The target is a bacterial enzyme, 4-hydroxybenzoyl-CoA thioesterase. The site lies across several of its strands and nearby loops, where hydrophobic side chains sit among polar and charged ones. The binder is a nanobody, numbered sequentially along its chain rather than by an antibody scheme.

Target sequence: MFKINMQVRDYECDLQGIVNNAVYMNYLEHARHEFLLDNNVNFVELSQQGIDLVVVKAEIEFKKSLKPADKFYVTILAKLDGRVRMKFIQNIFLEDGTLIVSATITGVVTKNGRPIKPNLGFL

Starting nanobody: QVQLQESGGGLVQAGGSLRLSCAASGSLSDFRWMGWYRQAPGKQRELVAVIHEDVTDYADSVKGRFTISRDNAKNTVYLQMDSLRPEDTAVYYCNAIGRSRPADQYWGQGTQVTVSS

Predicted starting complex, target first:
């Protein structure tokens, strides 16, 4: 199962001592990058060939806040969504399994800006 | 209020099999995430298997031995556990995350699995 452990950095928190909502998008994106690498898909290299993963929709629900030094993990399930889209089912949990964020991220793989069928090997 | 009830735990010898069931009080279509966790004495709760619609995934320690599945007609999620090892001994919990806004998290009360050598 793909799961990446992370910890809140001090600079990610606002003056109220909690993680800013925008930072959760960065956690989700980092997890997707690592997930793809774990499946032998490197978009840094593919981008040099004109192949990019473009996020076209993000559905995010914030259930609870993370605080300084909190340890958490991000999970990912990936599936095809029609002919050219793929979905990433992502959750952020505290180490004890408490749900922090529930998210569904929809992406399109493009070749030179044109949508193509995802052929990533693991779907 | 959603309720999850696990069953099928018990004592089994190493190499044996068990099938756990998680019966939901409502439709499985109300959940975007269902899964099994386990907690051995003195350890943190560990995510074991997950299912979203027809997509499944497993912890590395159980891949090839455990299978998660669902039966929408019975509102039940299963964990088929084959080739059991003593280290699989734990309380197994069913978990679900709803599709509604807000997406609430639900837990069962757990079922004990004990694998003897």
């Amino acid at each position: 199962m793909f799961k990446i452990n992370m910890q809140v950095r001090d600079y990610e928190c606002d003056l109220q001592g909690i993680v800013n909502n925008a930072v959760y998008m960065n956690y989700l994106e980092h997890a997707r990058h690592e997930f793809l690498l774990d499946n032998n898909v490197n978009f840094v290299e593919l981008s040099q060939q004109g192949i990019d993963l473009v996020v076209v929709k993000a559905e995010i629900e914030f259930k609870k806040s993370l605080k300084p030094a909190d340890k958490f993990y991000v999970t990912i399930l990936a599936k095809l969504d029609g002919r050219v889209r793929m979905k990433f089912i992502q959750n952020i949990f505290l180490e004890d399994g408490t749900l922090i964020v529930s998210a569904t991220i929809t992406g399109v793989v493009t070749k030179n800006g044109r949508p193509i069928k995802p052929n990533l090997g693991f779907l | 209020q959603v309720q999850l009830q696990e069953s099928g735990g018990g004592l089994v010898q190493a190499g044996g099999s068990l099938r756990l069931s998680c019966a939901a009080s409502g439709s499985l279509s109300d959940f975007r995430w269902m899964g099994w966790y386990r907690q051995a004495p003195g350890k943190q709760r560990e995510l074991v298997a997950v299912i979203h619609e027809d997509v499944t995934d497993y912890a590395d320690s159980v891949k090839g031995r455990f299978t998660i599945s669902r039966d929408n007609a019975k509102n039940t999620v299963y964990l088929q556990m084959d080739s059991l090892r003593p280290e699989d001994t734990a309380v197994y919990y069913c978990n679900a995350i709803g599709r509604s806004r807000p997406a609430d998290q639900y837990w069962g009360q757990g079922t004990q699995v004990t694998v003897s050598s």

Nothing here is measured: every structure and every effect on binding comes from a model. Each variant is built on the running best, initially the starting nanobody, and compared with it.

What is the verdict on leucine in place of the binder's Ala59, with isoleucine in place of Pro102? Neutral, by prediction, so neither is kept. Position 59 in CDR2 only grazes the target's Met1 either way, and position 102 in CDR3 stays peripheral. The binder's Asp60 gains a hydrogen bond to Met1's backbone, while Asp104 loses its salt bridge to the target's Lys63.

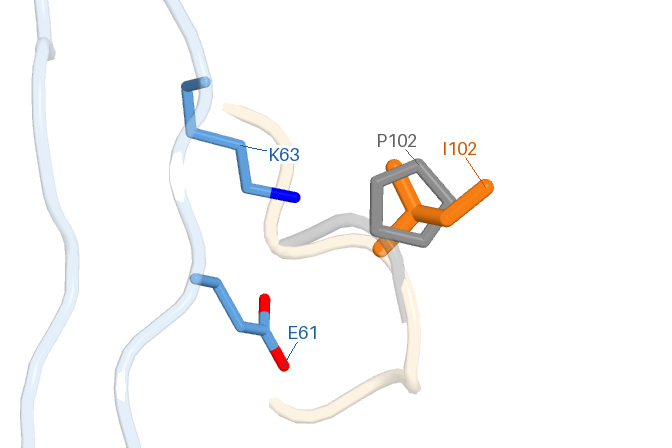
Isoleucine replaces Pro102 near the target's Glu61 and Lys63, with the old side chain gray, the new one orange and target residues blue. These views use one predicted model apiece and draw its polar contacts as dashes; the discussion ignores those that don't recur across predictions.

With leucine in place of Trp33 and serine in place of Val50, is the nanobody a weaker or stronger partner? Much weaker, the model predicts. In the running best, Trp33 in CDR1 covers the target's Thr75, Leu77, Asn91 and Phe93, and Val50 in CDR2 meets Met1 and Leu77. The variant cannot be placed reliably, perhaps because both mutations remove hydrophobic surface.

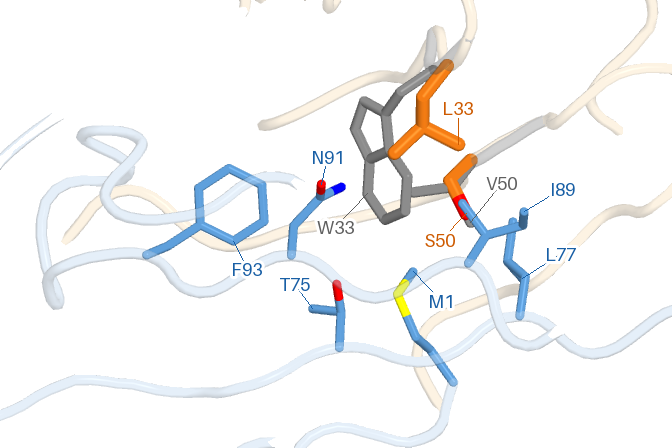
Leu33 and Ser50, laid onto the earlier pose, with the target's Met1, Thr75, Leu77 and Phe93.

Does tyrosine in place of both Asp57 and Ile97 reduce affinity? Yes, the predicted drop is large. Asp57 in CDR2 normally lies against the target's Met1 and Leu77, and Ile97 in CDR3 against Phe93 and Leu99. No trustworthy pose emerges, and the blame cannot be divided between the rings.

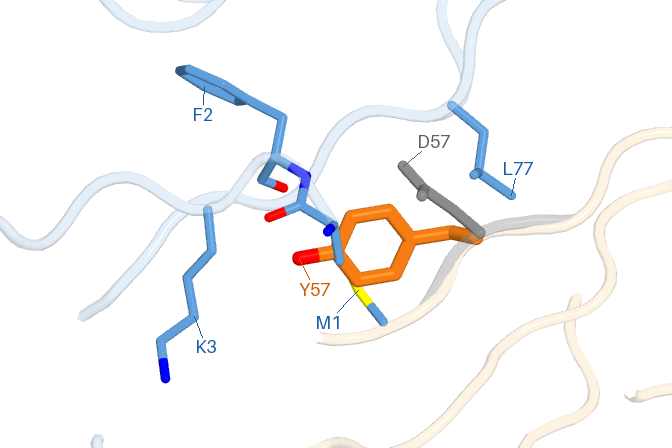
Tyr57, laid onto the earlier pose, with the target's Met1, Phe2, Lys3 and Leu77.

Does leucine in place of Ile97, with glycine in place of Ala103, improve binding? No, predicted binding worsens, and the pose is uncertain. Leucine reshapes the side chain facing the target's Phe93 and Leu99. Glycine may loosen CDR3 where Ala103 makes a backbone hydrogen bond to the target's Glu61.

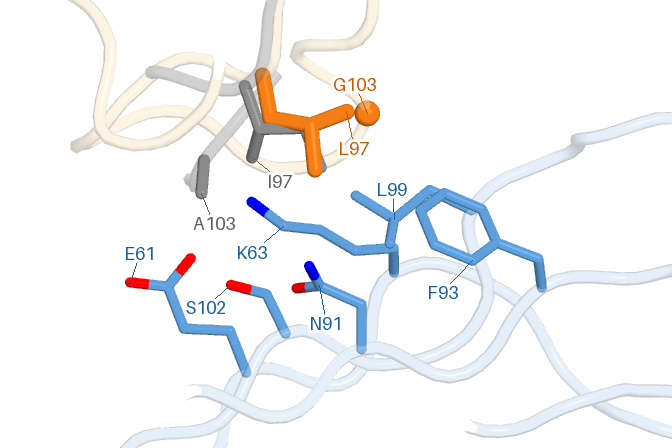
Leu97 and Gly103 with the target's Glu61, Phe93 and Leu99.

What about arginine in place of Pro102 and aspartate in place of Ala103? The predicted effect is neutral, and the running best stands. Neither new residue holds a steady contact, so the backbone bond to the target's Glu61 goes, and the binder's Trp33 also leaves Thr75. These losses seem to cost little.

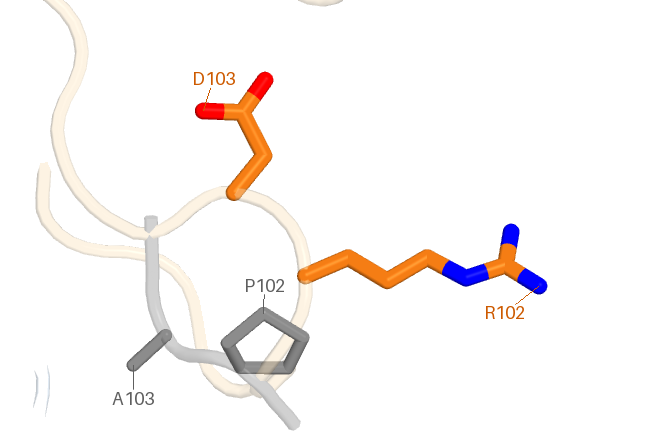
Arg102 and Asp103, with the old binder laid onto the new pose and no target residue close enough to draw.

Do leucine in place of Met34 and isoleucine in place of Ser100 make a weaker or stronger partner? Stronger, by prediction, and this becomes the running best. The contacts do not explain why. Position 34 in CDR1 has no steady contact before or after, position 100 in CDR3 gives up a faint one with the target's Glu61, and Trp33 loses touch with Leu77.

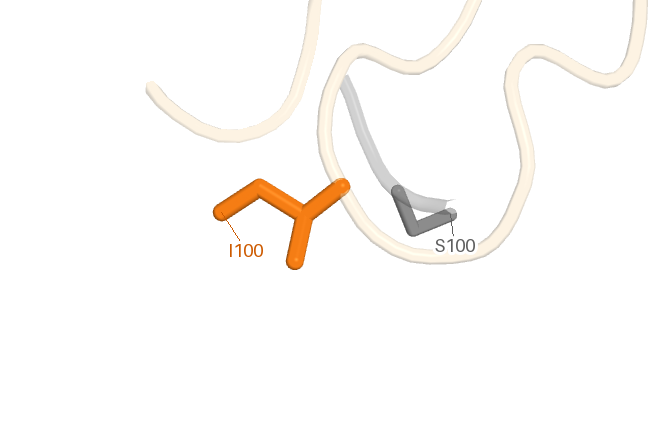
Isoleucine replaces Ser100, with no target residue close enough to draw.

Does glycine in place of Asp57, with aspartate in place of Gln105, reduce affinity? Yes, sharply in the model, which finds no dependable pose. Gln105 in CDR3 normally hydrogen-bonds to the backbone of the target's Gly97 and Leu99 and rests against Leu99. Aspartate is shorter and cannot donate such bonds, while glycine removes the side chain facing Met1 and Leu77. Either could matter.

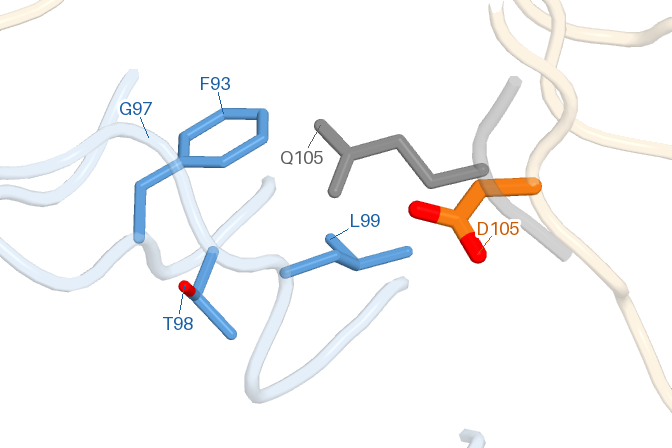
Aspartate replaces Gln105 near the target's Phe93, Gly97, Thr98 and Leu99.

Does asparagine in place of Pro102 improve binding? Yes, the model expects so, and it joins the running best. Proline skims the target's Glu61 and Lys63, asparagine only Glu61, but the binder's Ile100 now settles against the target's Ser102. The benefit may come from a shift in the loop, although other replacements for proline, each paired with another mutation, bring no gain.

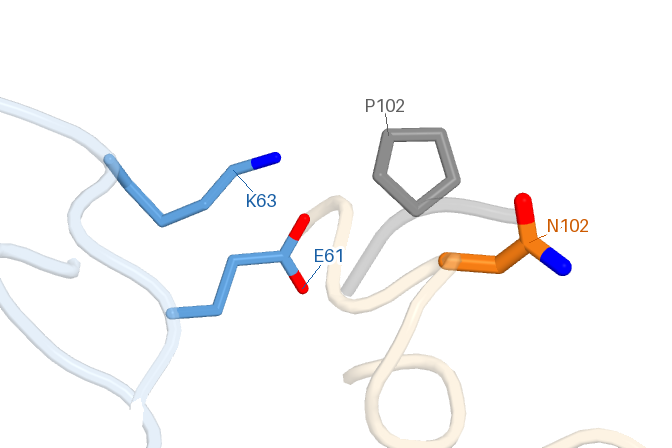
Asparagine replaces Pro102 near the target's Glu61 and Lys63.

What is the verdict on arginine in place of Ile100? Detrimental, by prediction. Isoleucine rests against the target's Glu59 and Ser102, whereas arginine merely brushes Glu61. Despite the acidic neighbours, no salt bridge forms, suggesting that fit matters more here than charge.

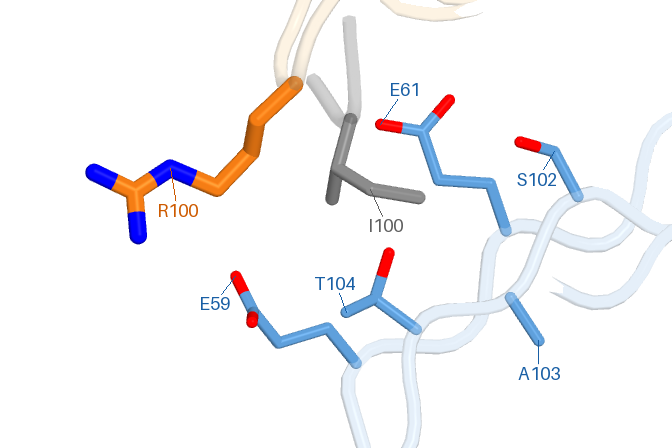
Arginine replaces Ile100 near the target's Glu59, Glu61 and Ser102.

Is the variant with valine in place of Tyr58 and tryptophan in place of Gln105 weaker or stronger? Far weaker in the model, with no convincing pose. Tyr58 in CDR2 bonds to the target's Met1 backbone to backbone, which valine could in principle preserve. Tryptophan may be too bulky to copy glutamine's bonds to Gly97 and Leu99, though its effect is not isolated.

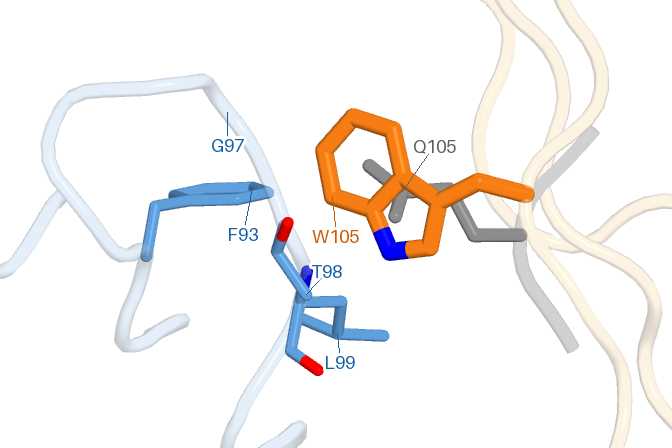
Tryptophan replaces Gln105 near the target's Phe93, Gly97, Thr98 and Leu99.

Does tyrosine in place of Trp33, with serine in place of Arg101, reduce affinity? Yes, the computed loss is large. Tyrosine hydrogen-bonds to the target's Thr75 but gives up tryptophan's packing against Thr75, Asn91 and Phe93, plausibly a poor trade. Position 101 in CDR3 stays marginal to Glu61, and the binder's Arg32 loses its hydrogen bond to Thr104.

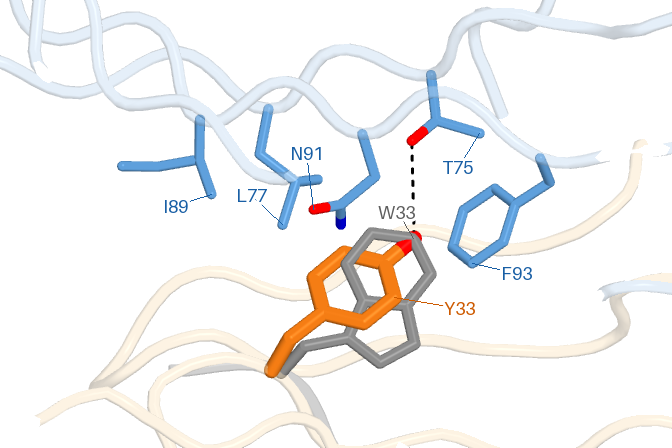
Tyrosine replaces Trp33 near the target's Thr75, Asn91 and Phe93.

Do alanine in place of Val55 and valine in place of Ile100 improve binding? No, they are predicted to weaken it. Position 55 in CDR2 still meets the target's Leu77 and Lys79, while position 100 keeps Glu59 and trades Ser102 for Ile60. Both side chains shrink, so either may fill its space less well.

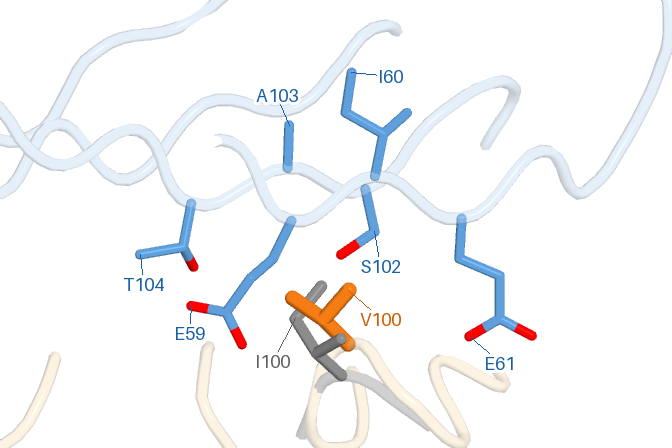
Valine replaces Ile100 near the target's Glu59, Ile60 and Ser102.

How does serine in place of Ile100 fare? Predicted binding falls. Restoring the original residue exchanges packing against the target's Glu59 and Ser102 for a glancing contact with Glu61. This isolates isoleucine's contribution, at least alongside Asn102.

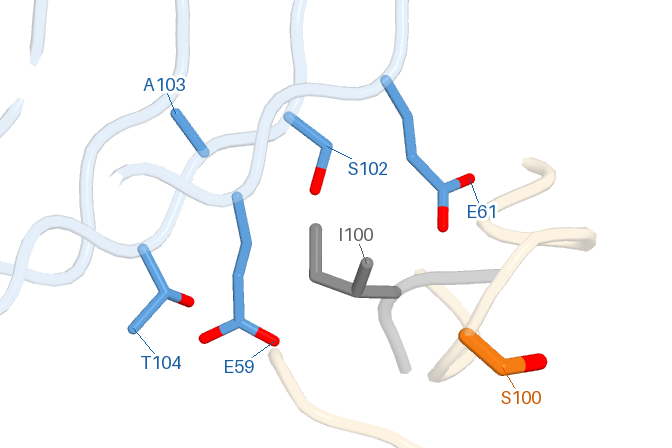
Serine replaces Ile100 near the target's Glu59, Glu61 and Ser102.

Do aspartate in place of His52 and glutamate in place of Arg101 make a weaker or stronger partner? Much weaker, the model says. Position 52 in CDR2 swaps contact with the target's Ile89 for a salt bridge to Lys79, and the binder's Asp57 leaves Leu77. Glu101 remains at the fringe of the target's Glu61, where like charges may repel. The new salt bridge does not rescue the pair.

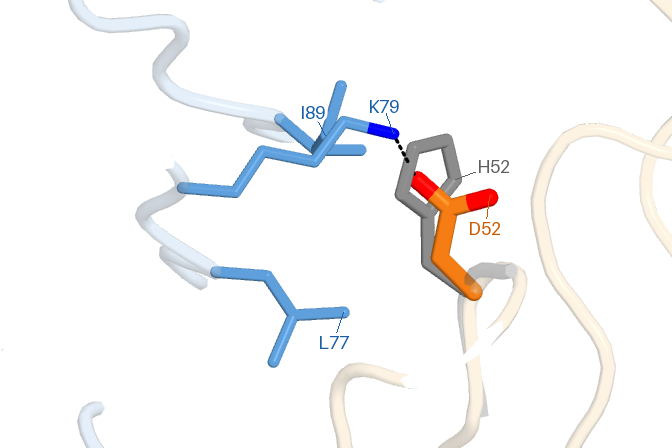
Aspartate replaces His52 near the target's Leu77, Lys79 and Ile89.

Does glutamine in place of Trp33, with methionine in place of Tyr58, reduce affinity? Yes, heavily, by prediction. Met58 preserves the backbone bond to the target's Met1. Gln33 hydrogen-bonds to Asn91 but loses the ring's broad contact with Thr75, Asn91 and Phe93, which makes it the likelier cause.

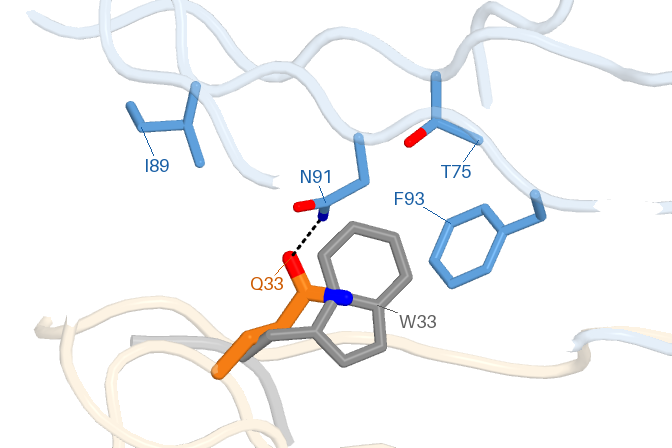
Glutamine replaces Trp33 near the target's Thr75, Asn91 and Phe93.

Does aspartate in place of Tyr58, with glutamate in place of Ile97, improve binding? No, modelled binding is far worse, and the pose is unresolved. Position 58 normally bonds to the target's Met1, and a charge at 97 probably suits the hydrophobic Phe93 and Leu99 poorly. Every variant so far that replaces Ile97 loses ground, though each carries another mutation.

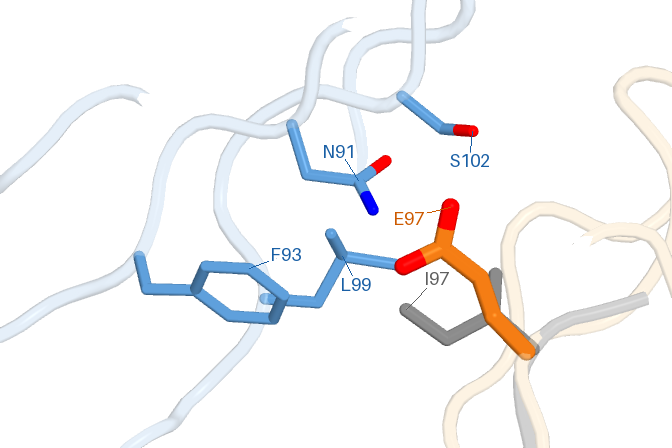
Glu97, laid onto the earlier pose, with the target's Asn91, Phe93, Leu99 and Ser102.

What is the verdict on glutamine in place of Arg32 and tyrosine in place of Asp57? Strongly beneficial in the model, giving a new running best. Gln32 in CDR1 keeps hydrogen bonds to the target's Asn91 and Ser102 but drops those to Thr104 and Ala103's backbone. Tyr57 keeps Met1 and releases Leu77.

The interface also rearranges. The binder's Trp33 trades Asn91 for Met1, Leu47 leaves Met1, and Val50 leaves Leu77. In the framework, Tyr37 reaches the target's Gly97 and Arg45 bonds to Asp96's backbone. This shift may explain the gain, though neither mutation can claim it alone. Tyr57's success here also points toward Tyr97 as the trouble in their earlier pairing.

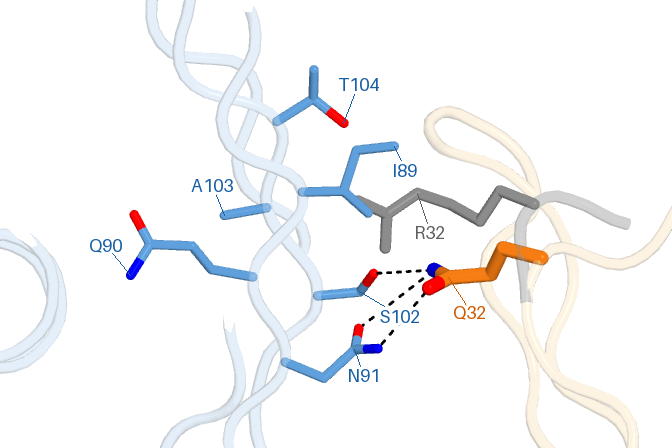
Glutamine replaces Arg32 near the target's Asn91, Ser102, Ala103 and Thr104.

Is the nanobody weaker or stronger with glutamate in place of Gln32 and aspartate in place of Tyr57? Far weaker, by prediction. Glu32 loses the hydrogen bonds and only skims the target's Ser102. Asp57 meets Met1 and regains Leu77, and some older contacts return, but the binder's Trp33, Tyr37 and Gln44 let go of Met1, Gly97 and Asp96 respectively. The rearrangement seems partly undone.

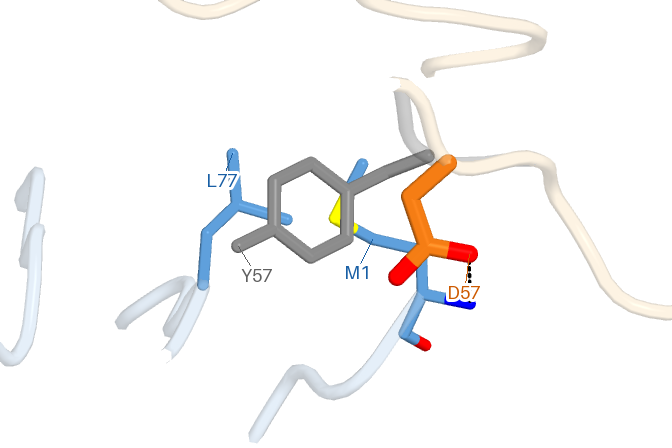
Aspartate replaces Tyr57 near the target's Met1 and Leu77, with the old binder laid onto the new pose.

The overall best carries Gln32, Leu34, Tyr57, Ile100 and Asn102. It is predicted to bind far better than the starting nanobody, with a confidently modelled interface.

Final nanobody: QVQLQESGGGLVQAGGSLRLSCAASGSLSDFQWLGWYRQAPGKQRELVAVIHEDVTYYADSVKGRFTISRDNAKNTVYLQMDSLRPEDTAVYYCNAIGRIRNADQYWGQGTQVTVSS

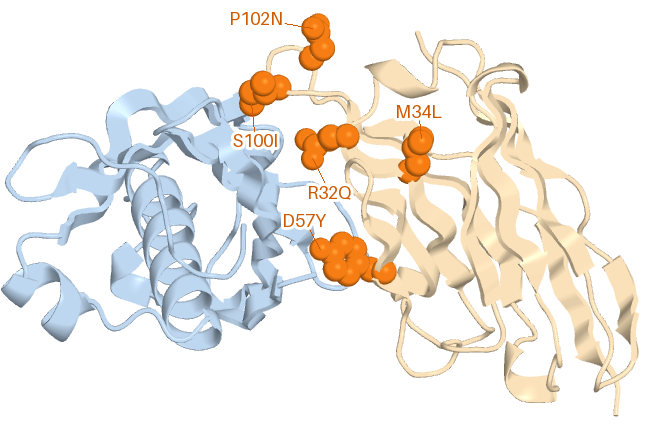
The final complex, with the target pale blue, the binder pale orange and side chains that differ from the start as orange spheres.

What does this target want from a binder? The predictions favor a hydrophobic core, with tryptophan at binder position 33 against the target's Met1, Thr75 and Phe93, and isoleucine at 97 against Phe93 and Leu99. They favor glutamine at 105 for the backbone of Gly97 and Leu99, and glutamine at 32, facing Asn91 and Ser102, together with tyrosine at 57 against Met1. Most of this evidence comes from paired mutations. The directly isolated preferences are isoleucine at 100, beside the target's Glu59, and asparagine over proline at 102.

Around that core, the best model has salt bridges from the binder's Glu53, Arg101 and Asp104 to the target's Lys79, Glu59 and Lys63 respectively, backbone bonds from CDR3 to Glu61, and framework contacts with the loop around Asp96. The predictions argue against shrinking Trp33, replacing Ile97 or Gln105, putting arginine or serine at 100, and trading a well-packed side chain for a lone hydrogen bond or salt bridge.